# Nanobody design against Arabidopsis LOB domain-containing protein 39

The target was the LOB domain of Arabidopsis thaliana LOB domain-containing protein 39.

Target sequence: MSCNGCRVLRKGCSETCILRPCLQWIESAESQGHATVFVAKFFGRAGLMSFISSVPELQRPALFQSLLFEACGRTVNPVNGAVGMLWTRNWHVCQAAVETVLRGGTL

Starting nanobody, numbered sequentially along the chain: QLQLVESGGGLVQAGGSMRLSCAASGSFFVISDGWHRQAPGKQRELVAAIMVLAILLDDSVKGRFTISRDNTKNTVYLQMNSLKVEDTAVYYCARRWLEPFFKEYWGQGTQVTVSS

Computed backbone of the complex, before any changes:
Amino acid sequence: MSCNGCRVLRKGCSETCILRPCLQWIESAESQGHATVFVAKFFGRAGLMSFISSVPELQRPALFQSLLFEACGRTVNPVNGAVGMLWTRNWHVCQAAVETVLRGGTL
Amino acid sequence: QLQLVESGGGLVQAGGSMRLSCAASGSFFVISDGWHRQAPGKQRELVAAIMVLAILLDDSVKGRFTISRDNTKNTVYLQMNSLKVEDTAVYYCARRWLEPFFKEYWGQGTQVTVSS
């Protein structure tokens, strides 16, 4: 029925949901919800869906993961964000932030 | 499998403008793109980088250079305005793939020469 992402956004979805495939790399239903809420809060629900639909189907999970990293990175490092941490060998900080969000923690 | 095609370099007078582009073959999603440059006798330095929306620019090019990405064409651009002789370098695009097999790909480089 509705995927864990659409459920936490309080919307229904069907078998053609573009968000459902984006969450499959996340093992637990609870973590799928945490990630969805965080990304949607950061980019907006309409923005999130627009980003996902702008790329071919096979790229959508990677795009969602990239949005999660960008949201987490900018939260923990507002100056440089995820992009700065990636290119200055501090990616482990961004990865830890993502793990915190997946567990339902606070950044 | 991933091939990076850089274009747009050449000779330009100081104060002029130039746009570099870097297209990737195939249909991958690249998490982040960066432009680096290396002047003769100097170390390669990051000039600009971009993710989905976030942009990082080196202080020496802020206000003069703009980086943008067109995901539908899998292409990243570097618009260079108000060029200075000091901007003369070989410019490389670099593109990064997301985990678990994080990989970094580089173009061959394109020469940008700014004459006084």

All structures and binding effects described here were computed, and none was measured.

## A54S and L56Y

There was reason to expect that A54S and L56Y, both in CDR2, left binding about the same. Serine kept alanine's backbone hydrogen bond to target E70 and its contact with V83, and its hydroxyl added a bond to E70. Tyrosine only brushed target N80 and V83, whereas leucine had rested against V83. A gain and a loss may have cancelled. The starting sequence remained the working design.

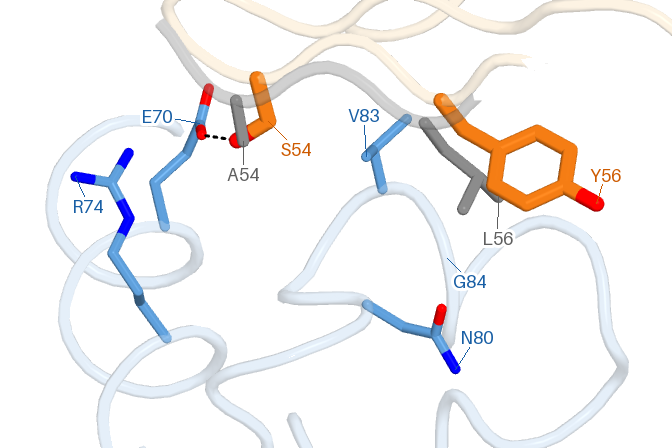
A54S and L56Y near target E70, N80 and V83, with old side chains gray, new ones orange and target residues blue. In every panel, a dashed line is a polar contact in that particular model; some don't hold up in repeat predictions, and the text doesn't count them.

## L56Y and E104T

Once L56Y and E104T were introduced, the nanobody was predicted to bind more weakly. Binder L56 had lain against target V83, while E104 in CDR3 only grazed target W87. The variant could not be placed reliably, so its contacts offered no explanation. Neither mutation was kept.

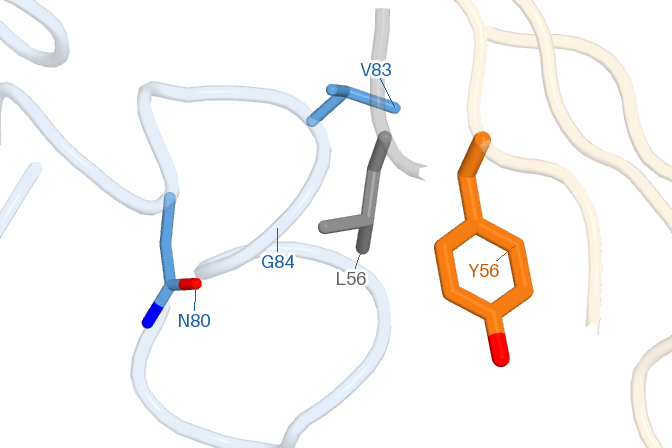
L56Y beside target N80, V83 and G84.

## F29A and E99S

The variant with F29A and E99S was a stronger predicted binder than the working design. In CDR1, F29 had covered target Q59, A62 and L63, while alanine hardly reached A62. In CDR3, serine gave up the glutamate's hydrogen bond to target Q95 and just skimmed Q65.

Binder F28 and V30 now settled against target A62, and V30 also met target Q65. Removing the bulky ring may have let CDR1 sit better on this helix, though neither mutation was tested alone. Both entered the working design.

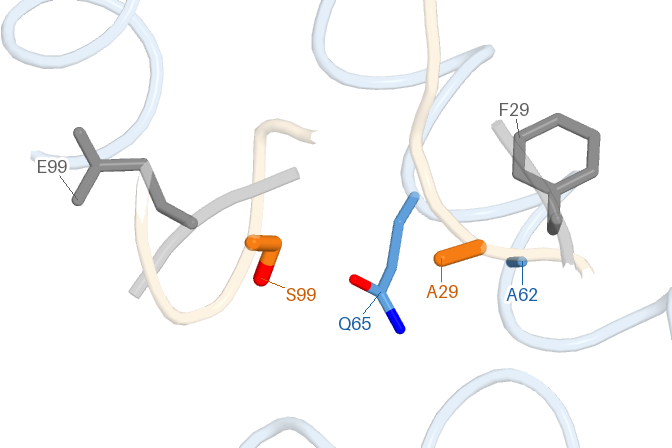
F29A and E99S near target A62 and Q65, with the old binder overlaid on the new pose.

## F28T, M51Y, A94I and F102I

Together, F28T, M51Y, A94I and F102I were expected to weaken the complex greatly. Binder F28 had contacted target Q59 and A62, and M51 in CDR2 had lain across target F69, A82 and V83. In CDR3, A94 had met target W87 and F102 had grazed target L86. No dependable binding geometry emerged. A branched isoleucine at 94 may have crowded the tryptophan, but the cause was not isolated, and the set was dropped.

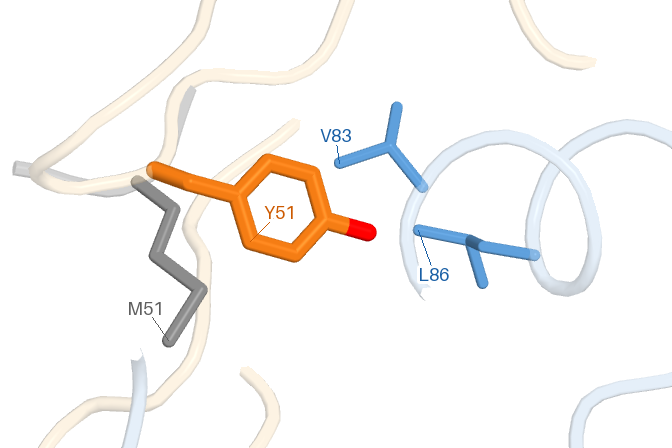
M51Y near target V83 and L86, with the old binder overlaid on the new pose.

## F28Y, D33V, A49W and M51D

The predicted effect of F28Y, D33V, A49W and M51D was a large reduction in binding. Binder F28 had rested on target Q59 and A62, while binder A49, and marginally D33, had touched target W87. The new complex was too uncertain to interpret. Plausibly, tryptophan overfilled the space at 49, or aspartate put a charge where M51 had covered the target's nonpolar F69, A82 and V83. The working design was unchanged.

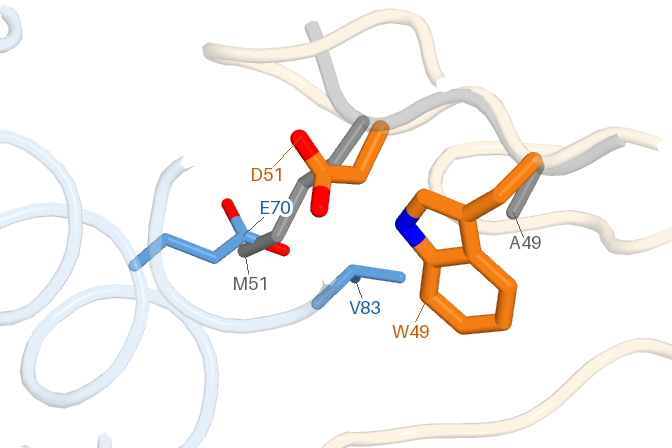
M51D and A49W near target E70 and V83, with the old binder overlaid on the new pose.

## S32G and R96A

Compared with the working design, S32G with R96A was computed to be roughly equivalent. Glycine in CDR1 lost the serine's hydrogen bond and close contact with target W87. Alanine in CDR3 still met W87 but lost the arginine's packing and hydrogen bond with target L86. New backbone bonds from binder F28 and V30 to target Q59 and S66, respectively, may have compensated. The pair was not adopted.

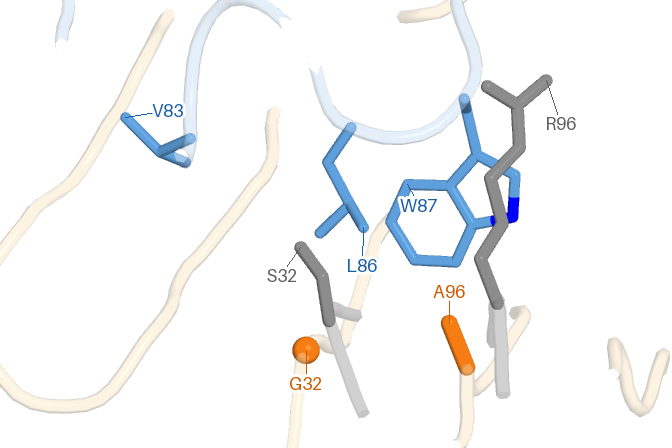
R96A and S32G beside target V83, L86 and W87.

## S32G and L98I

Modelling suggested that S32G with L98I made binding neither stronger nor weaker. Glycine again gave up the hydrogen bond to target W87, while isoleucine in CDR3 occupied leucine's place against target L86 and W91. The serine's bond therefore looked dispensable in these settings. Neither mutation was carried forward.

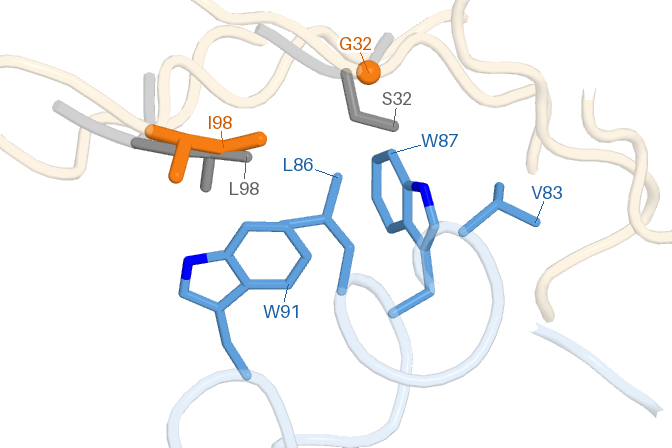
L98I and S32G beside target L86, W87 and W91.

## D33M, V52L, R96K and L98V

With D33M, V52L, R96K and L98V, the nanobody became a much weaker predicted binder. Binder residue 33 stayed at the fringe of target W87, and L52 in CDR2 added target L63 to valine's contact with S66. Lysine at 96 stayed against target L86 and W87 without arginine's bond to the L86 backbone. Valine at 98 left target L86 but gained a backbone bond to W91.

Binder F28 and V30 also lost their hold on target A62. These modest shifts did not readily explain so large a loss, and the variant was set aside.

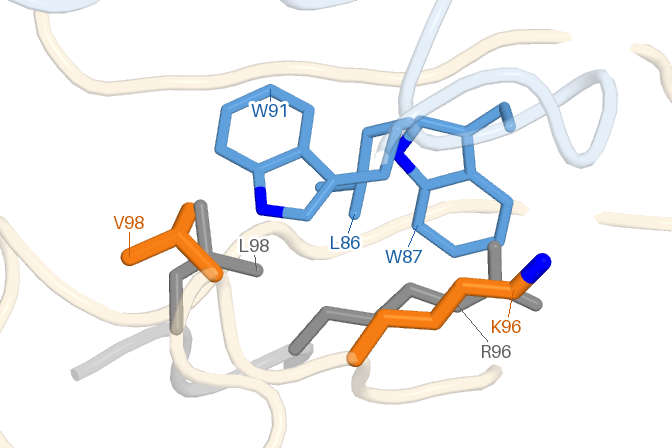
L98V and R96K beside target L86, W87 and W91.

## V30Y, A54S, R96K and L98V

The variant carrying V30Y, A54S, R96K and L98V was predicted to bind more strongly than the working design. Serine at 54 exchanged alanine's contact with target V83 for backbone and side-chain hydrogen bonds to E70, whose carboxylate suits a hydroxyl donor. Lysine at 96 again kept the packing on target L86 and W87 without the hydrogen bond. Valine at 98 held target W91 and traded L86 for F69.

Tyrosine at 30 found no stable partner, although valine had touched target A62, Q65 and F69. Its neighbor I31, however, gained target F69, L86 and W91. The polar bonds and this repacking may both have contributed, and all four mutations joined the working design.

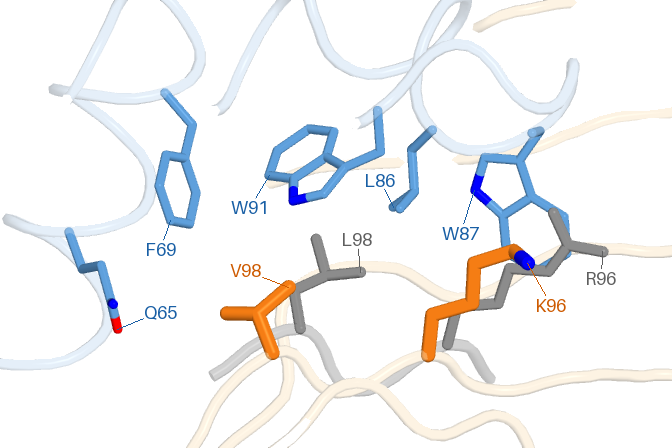
L98V and R96K among target F69, L86, W87 and W91.

## M51F, L56Y and F101Y

M51F, L56Y and F101Y were expected to weaken the complex severely. Phenylalanine at 51 kept methionine's contacts with target E70, A82 and V83 and extended to S66, F69 and W91. Tyrosine at 56 loosened the contact with target V83, and CDR3 residue 101 had no lasting partner in either form. Binder I31 lost target F69, L86 and W91, so wider contact at 51 came with losses elsewhere, though the cause of the decline remained unclear. The variant was discarded.

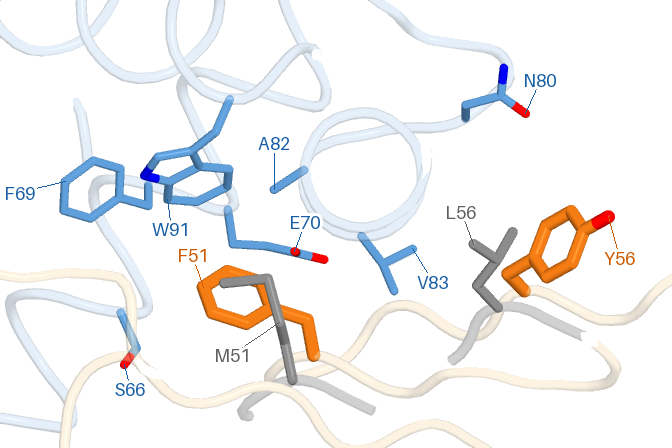
M51F and L56Y among target S66, F69, E70, V83 and W91.

## M51L, L53T and F102R

Judged against the working design, M51L, L53T and F102R reduced predicted binding. Leucine at 51 kept target A82 and V83 but lost E70. In CDR2, L53 had nestled among target F43, F51 and L67; threonine reached only F51 of these, though it hydrogen-bonded to target E70. Arginine at 102 replaced packing on target L86 with a bond to Q95. The polar contacts may not have repaid the lost hydrophobic burial. None of the mutations was kept.

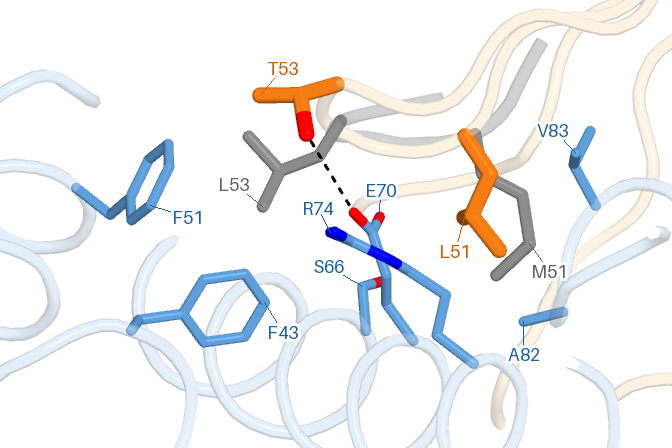
M51L and L53T near target F43, F51, E70, A82 and V83.

## D33F, A49I, S54H and K96F

The combination of D33F, A49I, S54H and K96F came out far worse in the prediction. Binder A49 and K96, and more loosely D33, had bordered target W87, while binder S54 had bonded to target E70. No trustworthy arrangement was found for the variant. Bulkier groups may have crowded the tryptophan or disrupted the bonds to the glutamate. The working design stood.

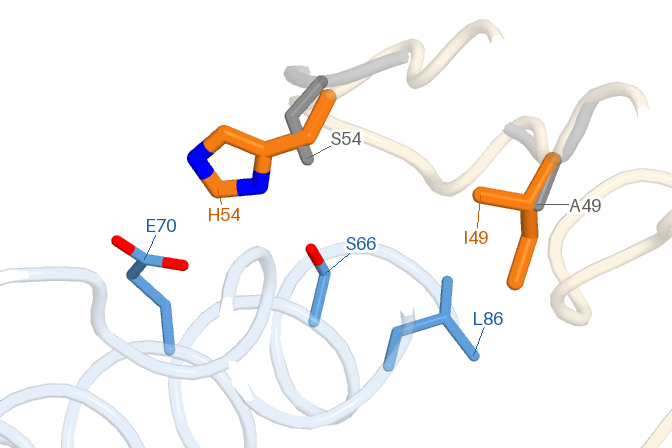
S54H and A49I near target S66, E70 and L86, with the old binder overlaid on the new pose.

## D33M, M51F and L56Y

There was reason to expect stronger binding from D33M, M51F and L56Y. Phenylalanine at 51 added target S66 to the existing E70, A82 and V83 contacts, and tyrosine at 56 extended from target V83 to G84, where the absent side chain can leave room for a ring. Binder Y30 now lay on target Q59, A62 and L63. Methionine at 33, like aspartate, scarcely reached target W87.

Binder I31 lost the same contacts as in the M51F, L56Y and F101Y variant, so that loss alone could not explain the earlier decline. The two variants differed only at 33 and 101, where direct contacts did not account for the gap. D33M, M51F and L56Y entered the working design.

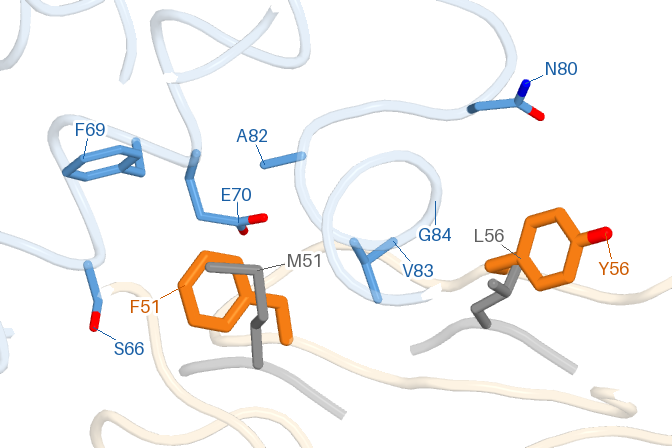
M51F and L56Y among target S66, E70, A82, V83 and G84.

## V52L, L53R and P100D

Once V52L, L53R and P100D were introduced, predicted binding became far weaker. Binder V52 had fitted against target L63, L67 and E70, but leucine retained only E70. Arginine at 53 lost the packing on target F43 and F51 and the backbone bond to E70, consistent with a charged group suiting that aromatic patch poorly. CDR3 residue 100 made no persistent contact before or after, although removing proline could have altered the loop. The set was rejected.

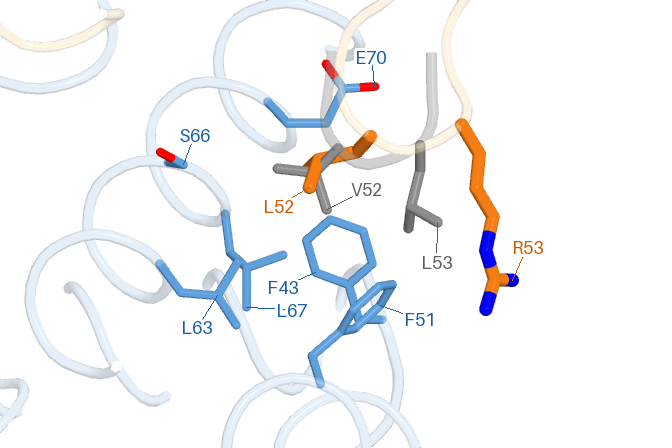
V52L and L53R near target F43, F51, L63, L67 and E70.

## V52L, L53R and F101Y

The variant with V52L, L53R and F101Y was a much weaker predicted binder than the working design. It had no reliable placement to compare with the earlier hydrophobic contacts of binder V52 and L53, and F101 had not steadily engaged the target. The repeated decline pointed toward the shared CDR2 pair without separating its members. Nothing was carried forward.

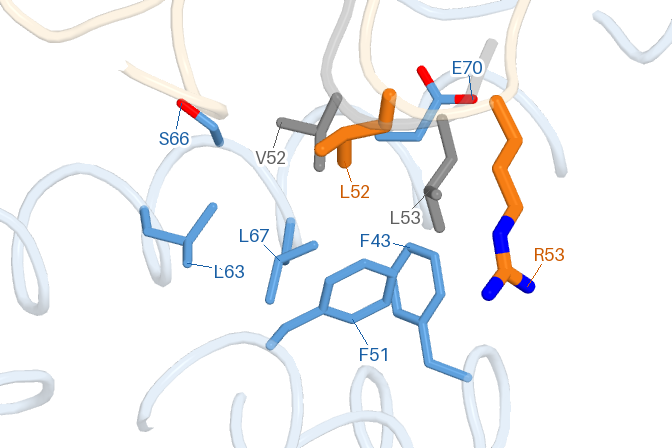
V52L and L53R beside target F43, F51, S66, L67 and E70.

## L53F and Y56V

L53F with Y56V was expected to weaken the complex substantially. Phenylalanine at 53 kept target F43 and F51 and added L67, but lost the backbone bond to E70. Valine at 56 held target V83 and lost G84. Binder Y30 also lost its backbone bond to target S66. The larger ring at 53 may have displaced CDR2, although Y56V could share the blame. Both were left out.

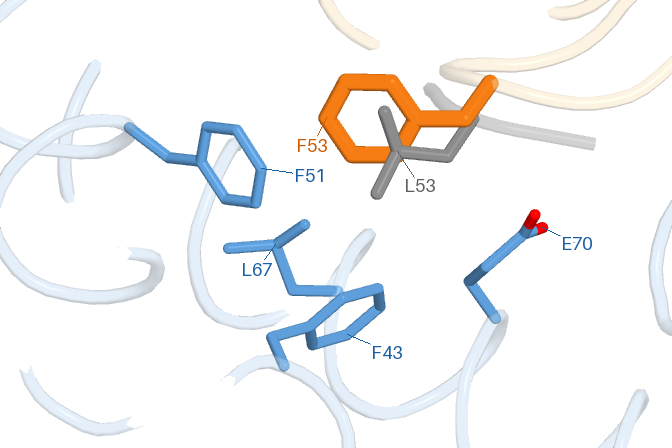
L53F among target F43, F51, L67 and E70.

## G34I and A94Y

The modelled effect of G34I and A94Y was a large loss of binding. G34 in CDR1 had lightly touched target W87, and A94 in CDR3 had sat directly against it. The variant's position on the target was uncertain, but the large side chains plausibly filled space that the tryptophan needed. The working design was retained.

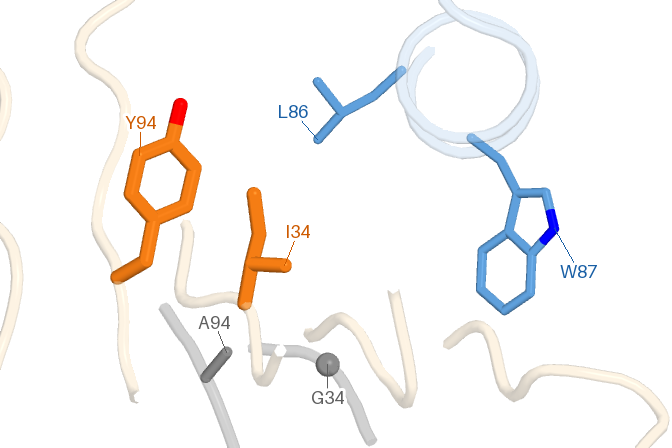
G34I and A94Y beside target L86 and W87.

## The final design

The best design carried F29A, V30Y, D33M, M51F, A54S, L56Y, R96K, L98V and E99S. It was predicted to bind far better than the starting nanobody, with a confidently modelled interface.

Final sequence: QLQLVESGGGLVQAGGSMRLSCAASGSFAYISMGWHRQAPGKQRELVAAIFVLSIYLDDSVKGRFTISRDNTKNTVYLQMNSLKVEDTAVYYCARKWVSPFFKEYWGQGTQVTVSS

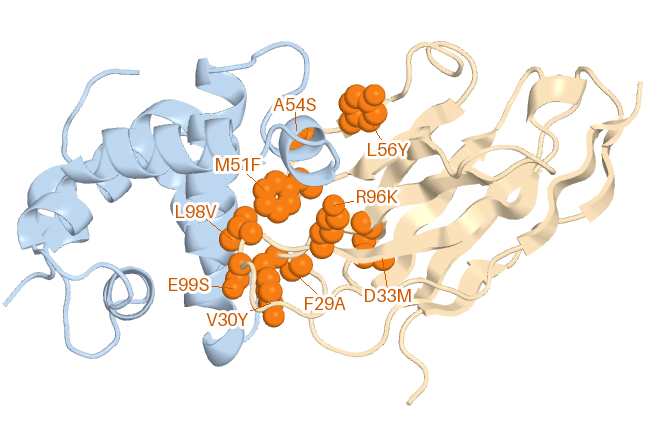
The whole final complex, with the target pale blue, the binder pale orange and side chains that differ from the start as orange spheres.

## What the predictions favored

The predictions favored room for target W87, which lay among binder S32, A49, A94 and K96 and framework residues H36 and L46. Every variant that enlarged binder G34, A49 or A94 fared far worse, although each carried more than one mutation.

In CDR2, they favored closely fitted nonpolar side chains: binder V52 against target L63 and L67, and binder L53 against target F43 and F51. Target E70 took hydrogen bonds from the binder backbone at 53 and 54 and from the S54 hydroxyl. Aromatic residues at binder 51 and 56 covered the surface around target V83, but that pair was favorable alongside D33M and unfavorable alongside F101Y.

Binder Y30, next to a small residue at 29, covered target Q59, A62 and L63. In CDR3, W97 met target A62, Q65 and S66, and the compact V98 met target F69 and W91.

The predictions argued against bulk around target W87, against charged or polar replacements at binder 51 and 53, and against enlarging binder V52 or L53, even with another hydrophobic residue.